The target is an ATPase from Chloroflexota.

Target sequence: MKTNATTAEREIVVTRLLDAPRELVFDAFTQREHVVNWWVPGGTTIHEYDSRPGGLWRYSMPGPDGALLPFRIEFIEVDRPARLVYDFGVDAEGAPEPVRTSVTFEEERGKTRVTLHLMFTTVAAREEAAQYGASAGAQQALGNLAGYLATL

Starting binder: MKAMIEKEVEEFREFLEEKKIKASEVDEQLKRVEKFAEKLNKNPYFGEEFVEDLKEKMKRELEKLLQ

Folding the sequences together gives this model.
């Protein structure tokens, strides 16, 4: 009998304690006016933004050739202020499978512990993402978020 | 991840051919590639290793114009 790969073998998990209340941190992940300050670089164009379950955040950044590199977020579960689930991927036909991401927001002594679960469909996809620095990249993004939250 | 890099490099190569980018323009294109890489690295899903691999491959396409 064959054993399927466990969830842990197909995930990358990153956590950070952020110095802000849960509702603000949750809103920083889900509100247009916040995500544009930490999630994406300057020059990003937003084509569509709807953070309700089933909604899309479609955006593009210019490449070195001036052509737009298109991305999308599909919101799946939005349980304010505790849990968010979305799919991140390239906004193009024939694009690779999106990365499902689960985010939990837990209160710790007036601060918020954010835990990101990047969930891949195969162990091979997870290992490839790890080789390309996905864990460090996700941690860096939470650092950018921490910096942004400090300005509020 | 690797498939996305290959697609983006192919598109960049096509751009260089379609616009007939000259050897004299390589330094300008290198600056654009560097700036693009810096911006891409801010995205939560694109770690330094990914961005460096993509950048290196785009630079190789530009270096071919000098030969």
């Amino acid at each position: 009998m064959k054993t399927n790969a466990t969830t842990a073998e197909r995930e990358i998990v990153v956590t950070r304690l952020l110095d802000a209340p849960r509702e603000l941190v949750f809103d920083a992940f889900t509100q247009r006016e916040h995500v544009v300050n930490w999630w994406v670089p300057g020059g990003t164009t937003i084509h569509e933004y709807d953070s309700r379950p089933g909604g899309l955040w479609r955006y593009s950044m210019p490449g070195p050739d001036g052509a737009l590199l298109p991305f999308r977020i599909e919101f799946i579960e939005v349980d304010r202020p505790a849990r968010l689930v979305y799919d991140f991927g390239v906004d193009a036909e024939g694009a690779p499978e999106p990365v499902r991401t689960s985010v939990t927001f837990e209160e710790e002594r007036g601060k918020t512990r954010v835990t990101l679960h990047l969930m891949f469909t195969t162990v091979a996809a997870r290992e490839e993402a790890a080789q390309y620095g996905a864990s460090a990249g996700a941690q860096q993004a939470l650092g950018n978020l921490a910096g942004y939250l400090a300005t509020l | 991840m690797k498939a996305m890099i290959e697609k983006e490099v192919e598109e960049f190569r096509e751009f260089l051919e379609e616009k007939k980018i000259k050897a004299s323009e390589v330094d300008e294109q290198l600056k654009r590639v560097e700036k693009f890489a810096e911006k891409l690295n801010k995205n939560p899903y694109f770690g330094e290793e990914f961005v460096e691999d993509l950048k290196e491959k785009m630079k190789r396409e530009l270096e071919k114009l000098l030969q």

Every structure and binding outcome here is computed by a model, not measured.

## Candidate 1: E11L

Incorporating E11L is predicted to boost affinity over the starting binder. Glu11, in the binder's first helix, only grazes the target's Asp65, whereas leucine settles against target Pro70. A nonpolar side chain suits a proline ring, and removing an acid from beside an aspartate may also help. Nearby, binder Met4 trades the target's Leu69 and Phe71 for Phe88. This candidate becomes the current lead.

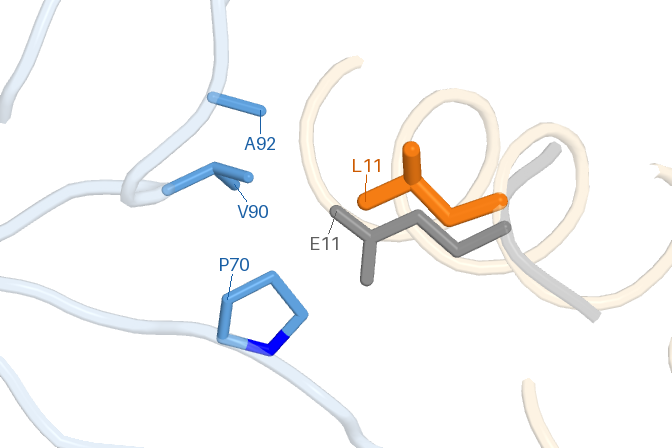
E11L near target Pro70, Val90 and Ala92, with the old binder laid onto the new pose, the old side chain gray, the new one orange and target residues blue. In every panel, a dashed line is a polar contact in that particular model; the text follows the consensus of the predictions, so the two can differ.

## Candidate 2: D53E

In terms of modelled binding, D53E leaves the binder on par with the current lead. Asp53, in the third helix, rests against the target's Tyr132 and hydrogen-bonds to it. Glutamate, one methylene longer, keeps the contact but loses the bond, while binder Pro44 gains a backbone hydrogen bond with target Ala138. These changes may offset each other. Asp53 stays.

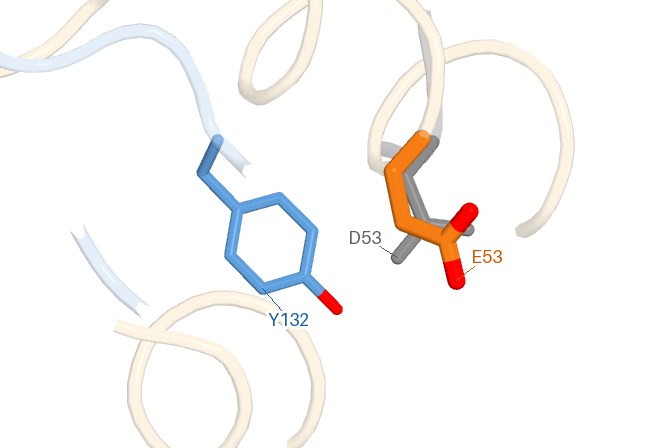
D53E beside the target's Tyr132.

## Candidate 3: V33I

In the V33I variant, predicted recognition of the target is about equal to that of the current lead. Val33, in the second helix, lies against target Pro64, and isoleucine does the same, so its extra carbon seems to add little. Binder Gln29 gains a hydrogen bond to the backbone of target Asp65, but binder Phe36 loses touch with Pro64. The replacement is not kept.

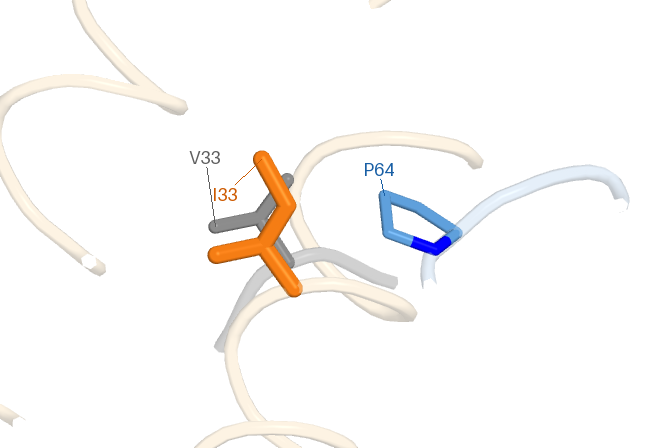
V33I beside the target's Pro64.

## Candidate 4: E49L

Incorporating E49L is expected to leave affinity essentially unchanged. Glu49, in the third helix, leans on the target's Tyr132, as does leucine. The contact probably relies on the aliphatic stem of glutamate, which leucine can mimic, more than on its charge. The current lead retains Glu49.

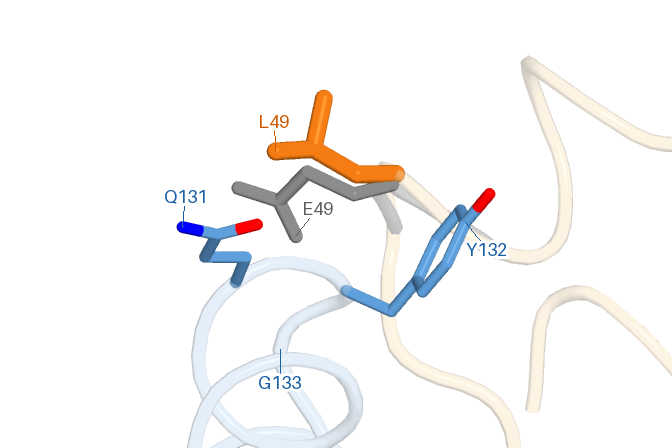
E49L with target Gln131, Tyr132 and Gly133.

## Candidate 5: E8A and I21T

Together, E8A and I21T give predicted binding on par with the current lead. In the first helix, Glu8 touches the target's Leu69, Phe71 and Val90, while alanine hardly reaches Leu69. In a binder loop, Ile21 just brushes target Asp65, and threonine makes no lasting contact. Perhaps the lost contacts were worth little because a charged glutamate is a poor match for that nonpolar patch, though the two replacements could mask each other. Neither is carried forward.

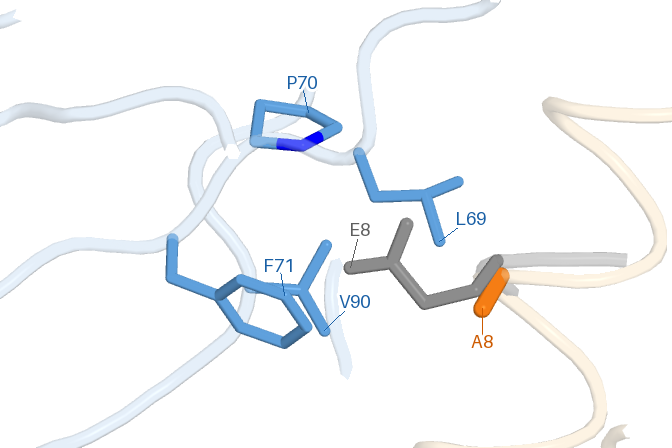
E8A with target Leu69, Pro70, Phe71 and Val90.

## Candidate 6: E8Q and N41K

In the variant with E8Q and N41K, predicted recognition is greatly improved over the current lead. Gln8 gives up the target's Phe71 and Val90, stays against Leu69 and hydrogen-bonds to the backbone of Pro70. Unlike a carboxylate, its neutral amide can donate to a backbone carbonyl. In the binder's second helix, Asn41 only skims target Asn144, and lysine finds no steady partner, although the neighboring loop shifts, bringing Pro44 onto target Gln140 and Tyr45 onto target Val40 and Pro41.

The glutamine offers the more direct explanation, but the credit cannot be divided between the replacements. Both join E11L in the current lead.

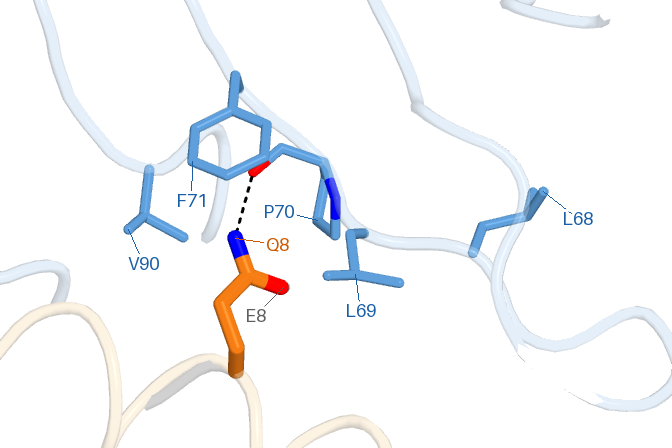
E8Q with target Leu68, Leu69, Pro70, Phe71 and Val90.

## Candidate 7: E49Y

Incorporating E49Y is predicted to reduce affinity. Tyrosine meets the target's Tyr132 just as the binder's Glu49 does, so the contacts do not explain the loss. Since leucine was tolerated here in the earlier lead, a bulky, rigid ring is a likelier problem than the missing charge. Glu49 stays.

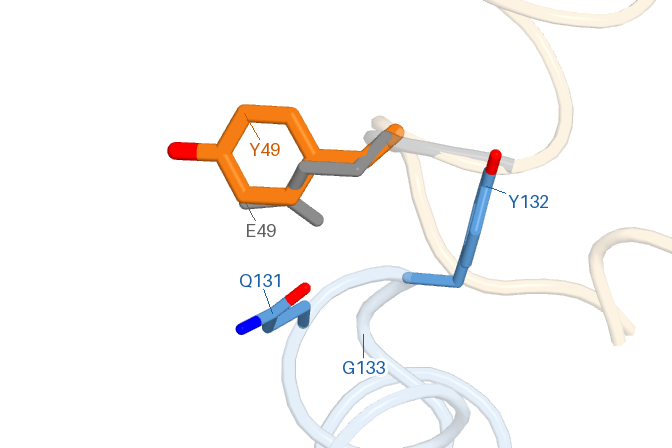
E49Y with target Gln131, Tyr132 and Gly133.

## Candidate 8: M1W and F36V

In terms of computed binding, M1W with F36V makes the binder far inferior to the current lead. At the binder's N-terminus, tryptophan preserves Met1's backbone hydrogen bond to target Glu128 and its contacts with Ala129 and Tyr132, and adds Val99, Phe120 and Ala134. In the second helix, Phe36 spans target Gly63, Pro64 and Leu69, but valine falls short of Leu69. Binder Tyr45 also leaves target Val40 and Pro41.

Losing the phenyl ring may outweigh the added contacts, or the tryptophan may itself fit awkwardly. Both replacements are dropped.

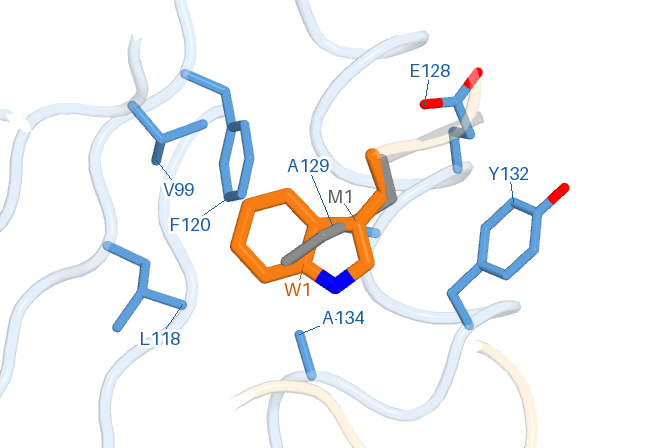
M1W among target residues including Val99, Phe120, Glu128, Ala129, Tyr132 and Ala134.

## Candidate 9: F46Y

In the F46Y variant, modelled recognition is much poorer than in the current lead. Phe46, in the loop between the binder's second and third helices, nestles among the target's Met61, Phe71 and Phe88. Tyrosine keeps Met61 and Phe71 but loses Phe88. Its hydroxyl gains no hydrogen bond to the target, so the likely cost is a polar group pushed into a snug hydrophobic site. Phe46 is retained.

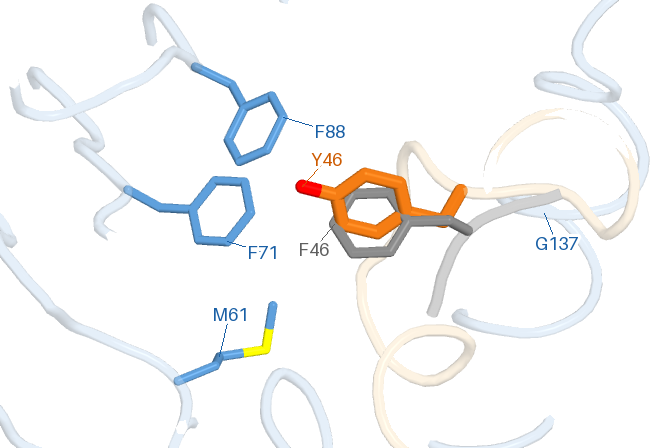
F46Y with target Met61, Phe71, Phe88 and Gly137.

## Candidate 10: A3K and D53E

Incorporating A3K and D53E is expected to reduce affinity sharply. Lysine, early in the first helix, touches target Pro96 as Ala3 does, and this time Glu53 keeps both the contact and the hydrogen bond with target Tyr132. Farther off, binder Tyr45 loses target Val40 and Pro41, but the local contacts offer no explanation. D53E alone was neutral, which casts suspicion on the long, charged lysine, although that comparison used an earlier lead. Neither is kept.

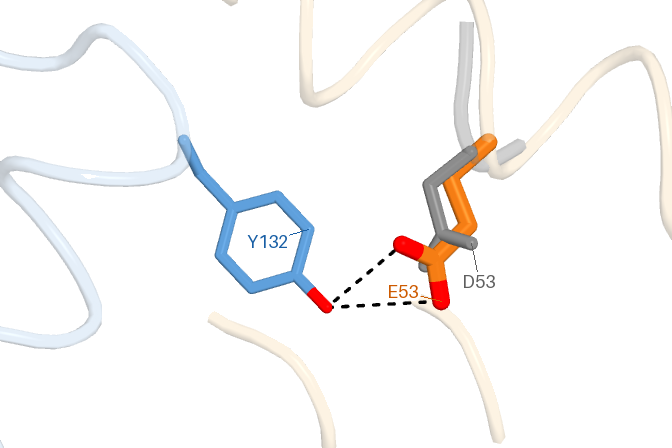
D53E next to target Tyr132.

## Candidate 11: P44N and E49F

For predicted binding, P44N with E49F makes the binder inferior to the current lead. The binder's loop residue Pro44 sits against target Gln140, whereas asparagine only grazes Gly137 and Gln140 and probably leaves the loop more flexible. Phe49 keeps glutamate's contact with target Tyr132, but resembles the unfavorable tyrosine at this position. Either replacement could be responsible, and both are set aside.

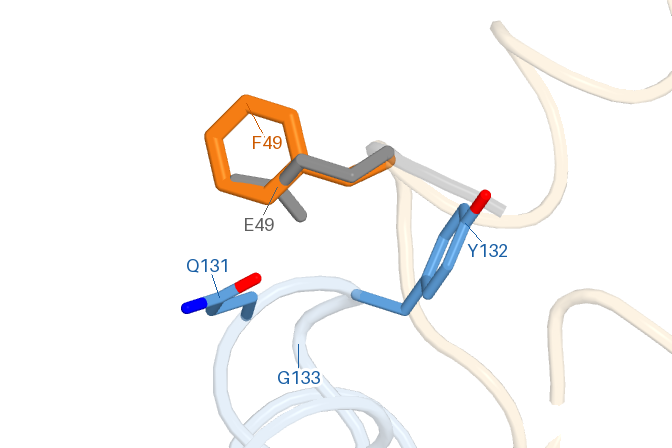
E49F with target Gln131, Tyr132 and Gly133.

## Candidate 12: M58I

In the M58I variant, computed recognition is much poorer than in the current lead. Met58 extends from the third helix to the target's Pro64 and Leu69, while isoleucine reaches only Pro64. Contacts also rearrange around binder Pro44 and Tyr45. Methionine and isoleucine are both hydrophobic, so the longer, flexible, unbranched chain is probably what matters. Met58 stays.

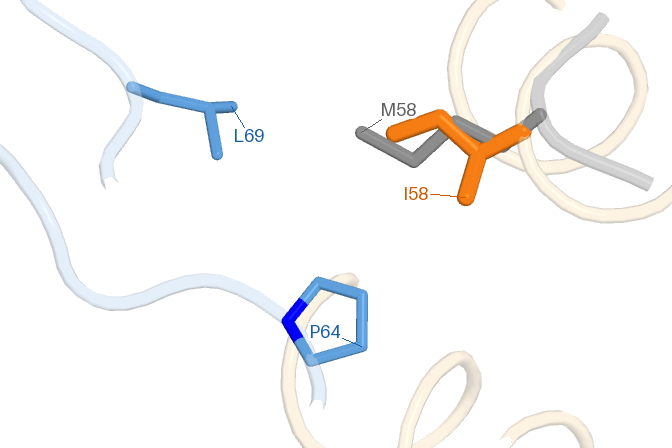
M58I with target Pro64 and Leu69.

## Candidate 13: L11Q and F50M

Incorporating L11Q and F50M is predicted to lower affinity greatly. Binder Leu11 contacts target Pro70 and Ala92, and the more polar glutamine holds only Pro70. In the third helix, methionine still touches target Tyr132 but lacks the hydrogen bond between backbones that Phe50 makes with it. The phenyl ring may help position the main chain for that bond. Both sites lose something, so neither can be blamed alone, and the current lead stands.

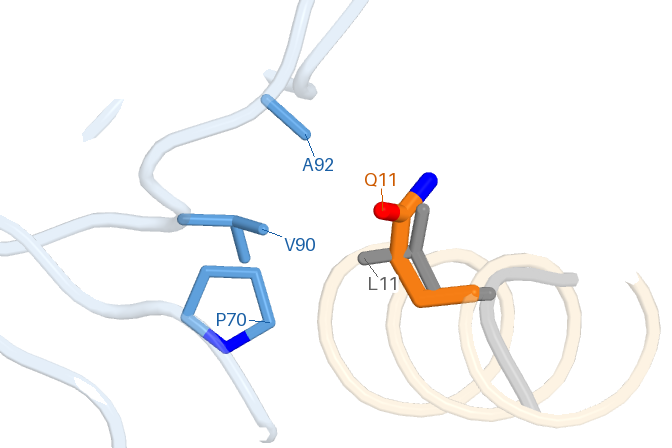
L11Q with target Pro70, Val90 and Ala92.

## Candidate 14: I5H and F46Y

In terms of modelled binding, I5H with F46Y leaves the binder far inferior to the current lead. Histidine, in the first helix, keeps Ile5's contact with target Tyr132, but nearby binder Met1 loses both that tyrosine and its hydrogen bond to target Glu128. Binder Tyr46 now touches target Phe71 without Met61 or Phe88. F46Y was very damaging alone, so the histidine's share is uncertain. Neither is adopted.

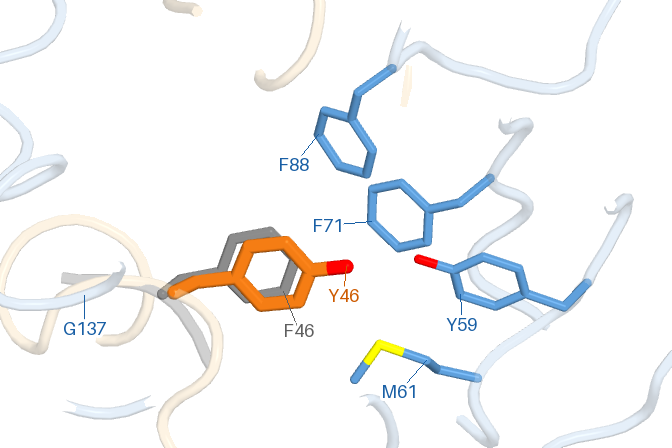
F46Y with target Tyr59, Met61, Phe71, Phe88 and Gly137.

## Candidate 15: M58R

In the M58R variant, predicted recognition falls far below that of the current lead. Arginine only brushes the target's Pro64 and Leu69, where methionine sits closely, and binder Phe12 loses Pro64 too. Arginine has the length that isoleucine lacks, but its charged tip presumably suits this nonpolar surface poorly. Met58 is retained.

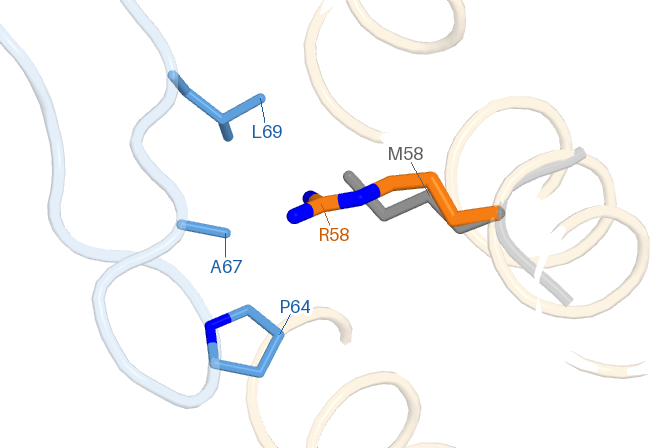
M58R with target Pro64, Ala67 and Leu69.

## Candidate 16: Q8W

Incorporating Q8W is expected to reduce affinity. Tryptophan keeps glutamine's contact with target Leu69 and the hydrogen bond to the Pro70 backbone, and spreads over Pro70, Phe71 and Val90. However, binder Leu11 loses target Ala92, binder Tyr45 loses target Pro41, and binder Phe46 loses target Met61. The large indole may win its own contacts by unseating others. Gln8 stays.

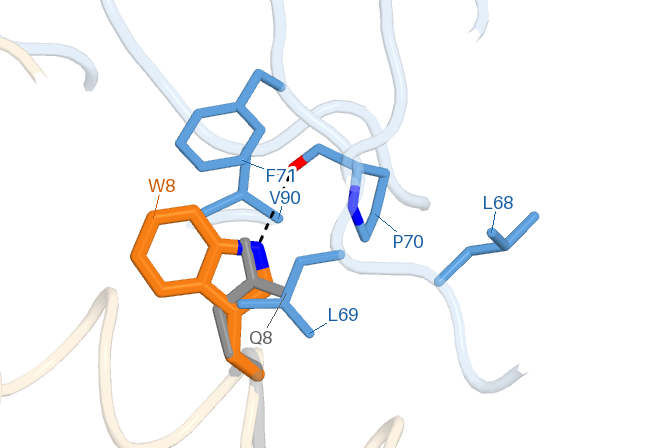
Q8W with target Leu68, Leu69, Pro70, Phe71 and Val90.

## What the predictions favor

The best design is candidate 6, which carries E8Q, E11L and N41K. It is predicted to bind far better than the starting binder, and its interface is modelled with confidence.

Final binder: MKAMIEKQVELFREFLEEKKIKASEVDEQLKRVEKFAEKLKKNPYFGEEFVEDLKEKMKRELEKLLQ

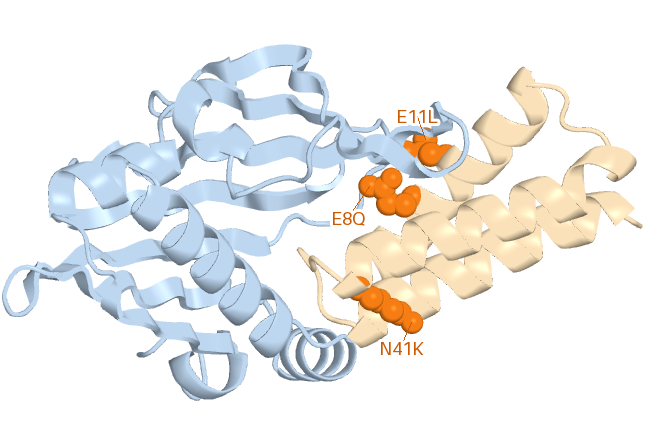
The whole final complex, with the target pale blue, the binder pale orange and the side chains changed by E8Q, E11L and N41K as orange spheres.

The predictions favor closely fitted nonpolar side chains on the target's hydrophobic surfaces. The clearest cases are binder Phe46 among target Met61, Phe71 and Phe88, binder Met58 across target Pro64 and Leu69, and binder Leu11 against target Pro70 and Ala92. At binder position 8 they favor a modest, neutral hydrogen-bond donor for the Pro70 backbone, although glutamine's gain appears together with Lys41. Binder Phe36, Pro44 and Phe50 also look worth keeping, on the weaker evidence of paired replacements.

The target's Tyr132 is held between the binder's N-terminal residues and its Glu49, Phe50 and Asp53. Leucine at 49 or glutamate at 53 is tolerated singly but gains nothing, as is true of isoleucine at 33 against target Pro64.

The predictions argue against a hydroxyl on the binder's ring at 46, a shorter branched or a charged side chain at 58, an aromatic ring at 49 and tryptophan at 8. They favor side chains that match the local shape and polarity over those that simply touch more of the target.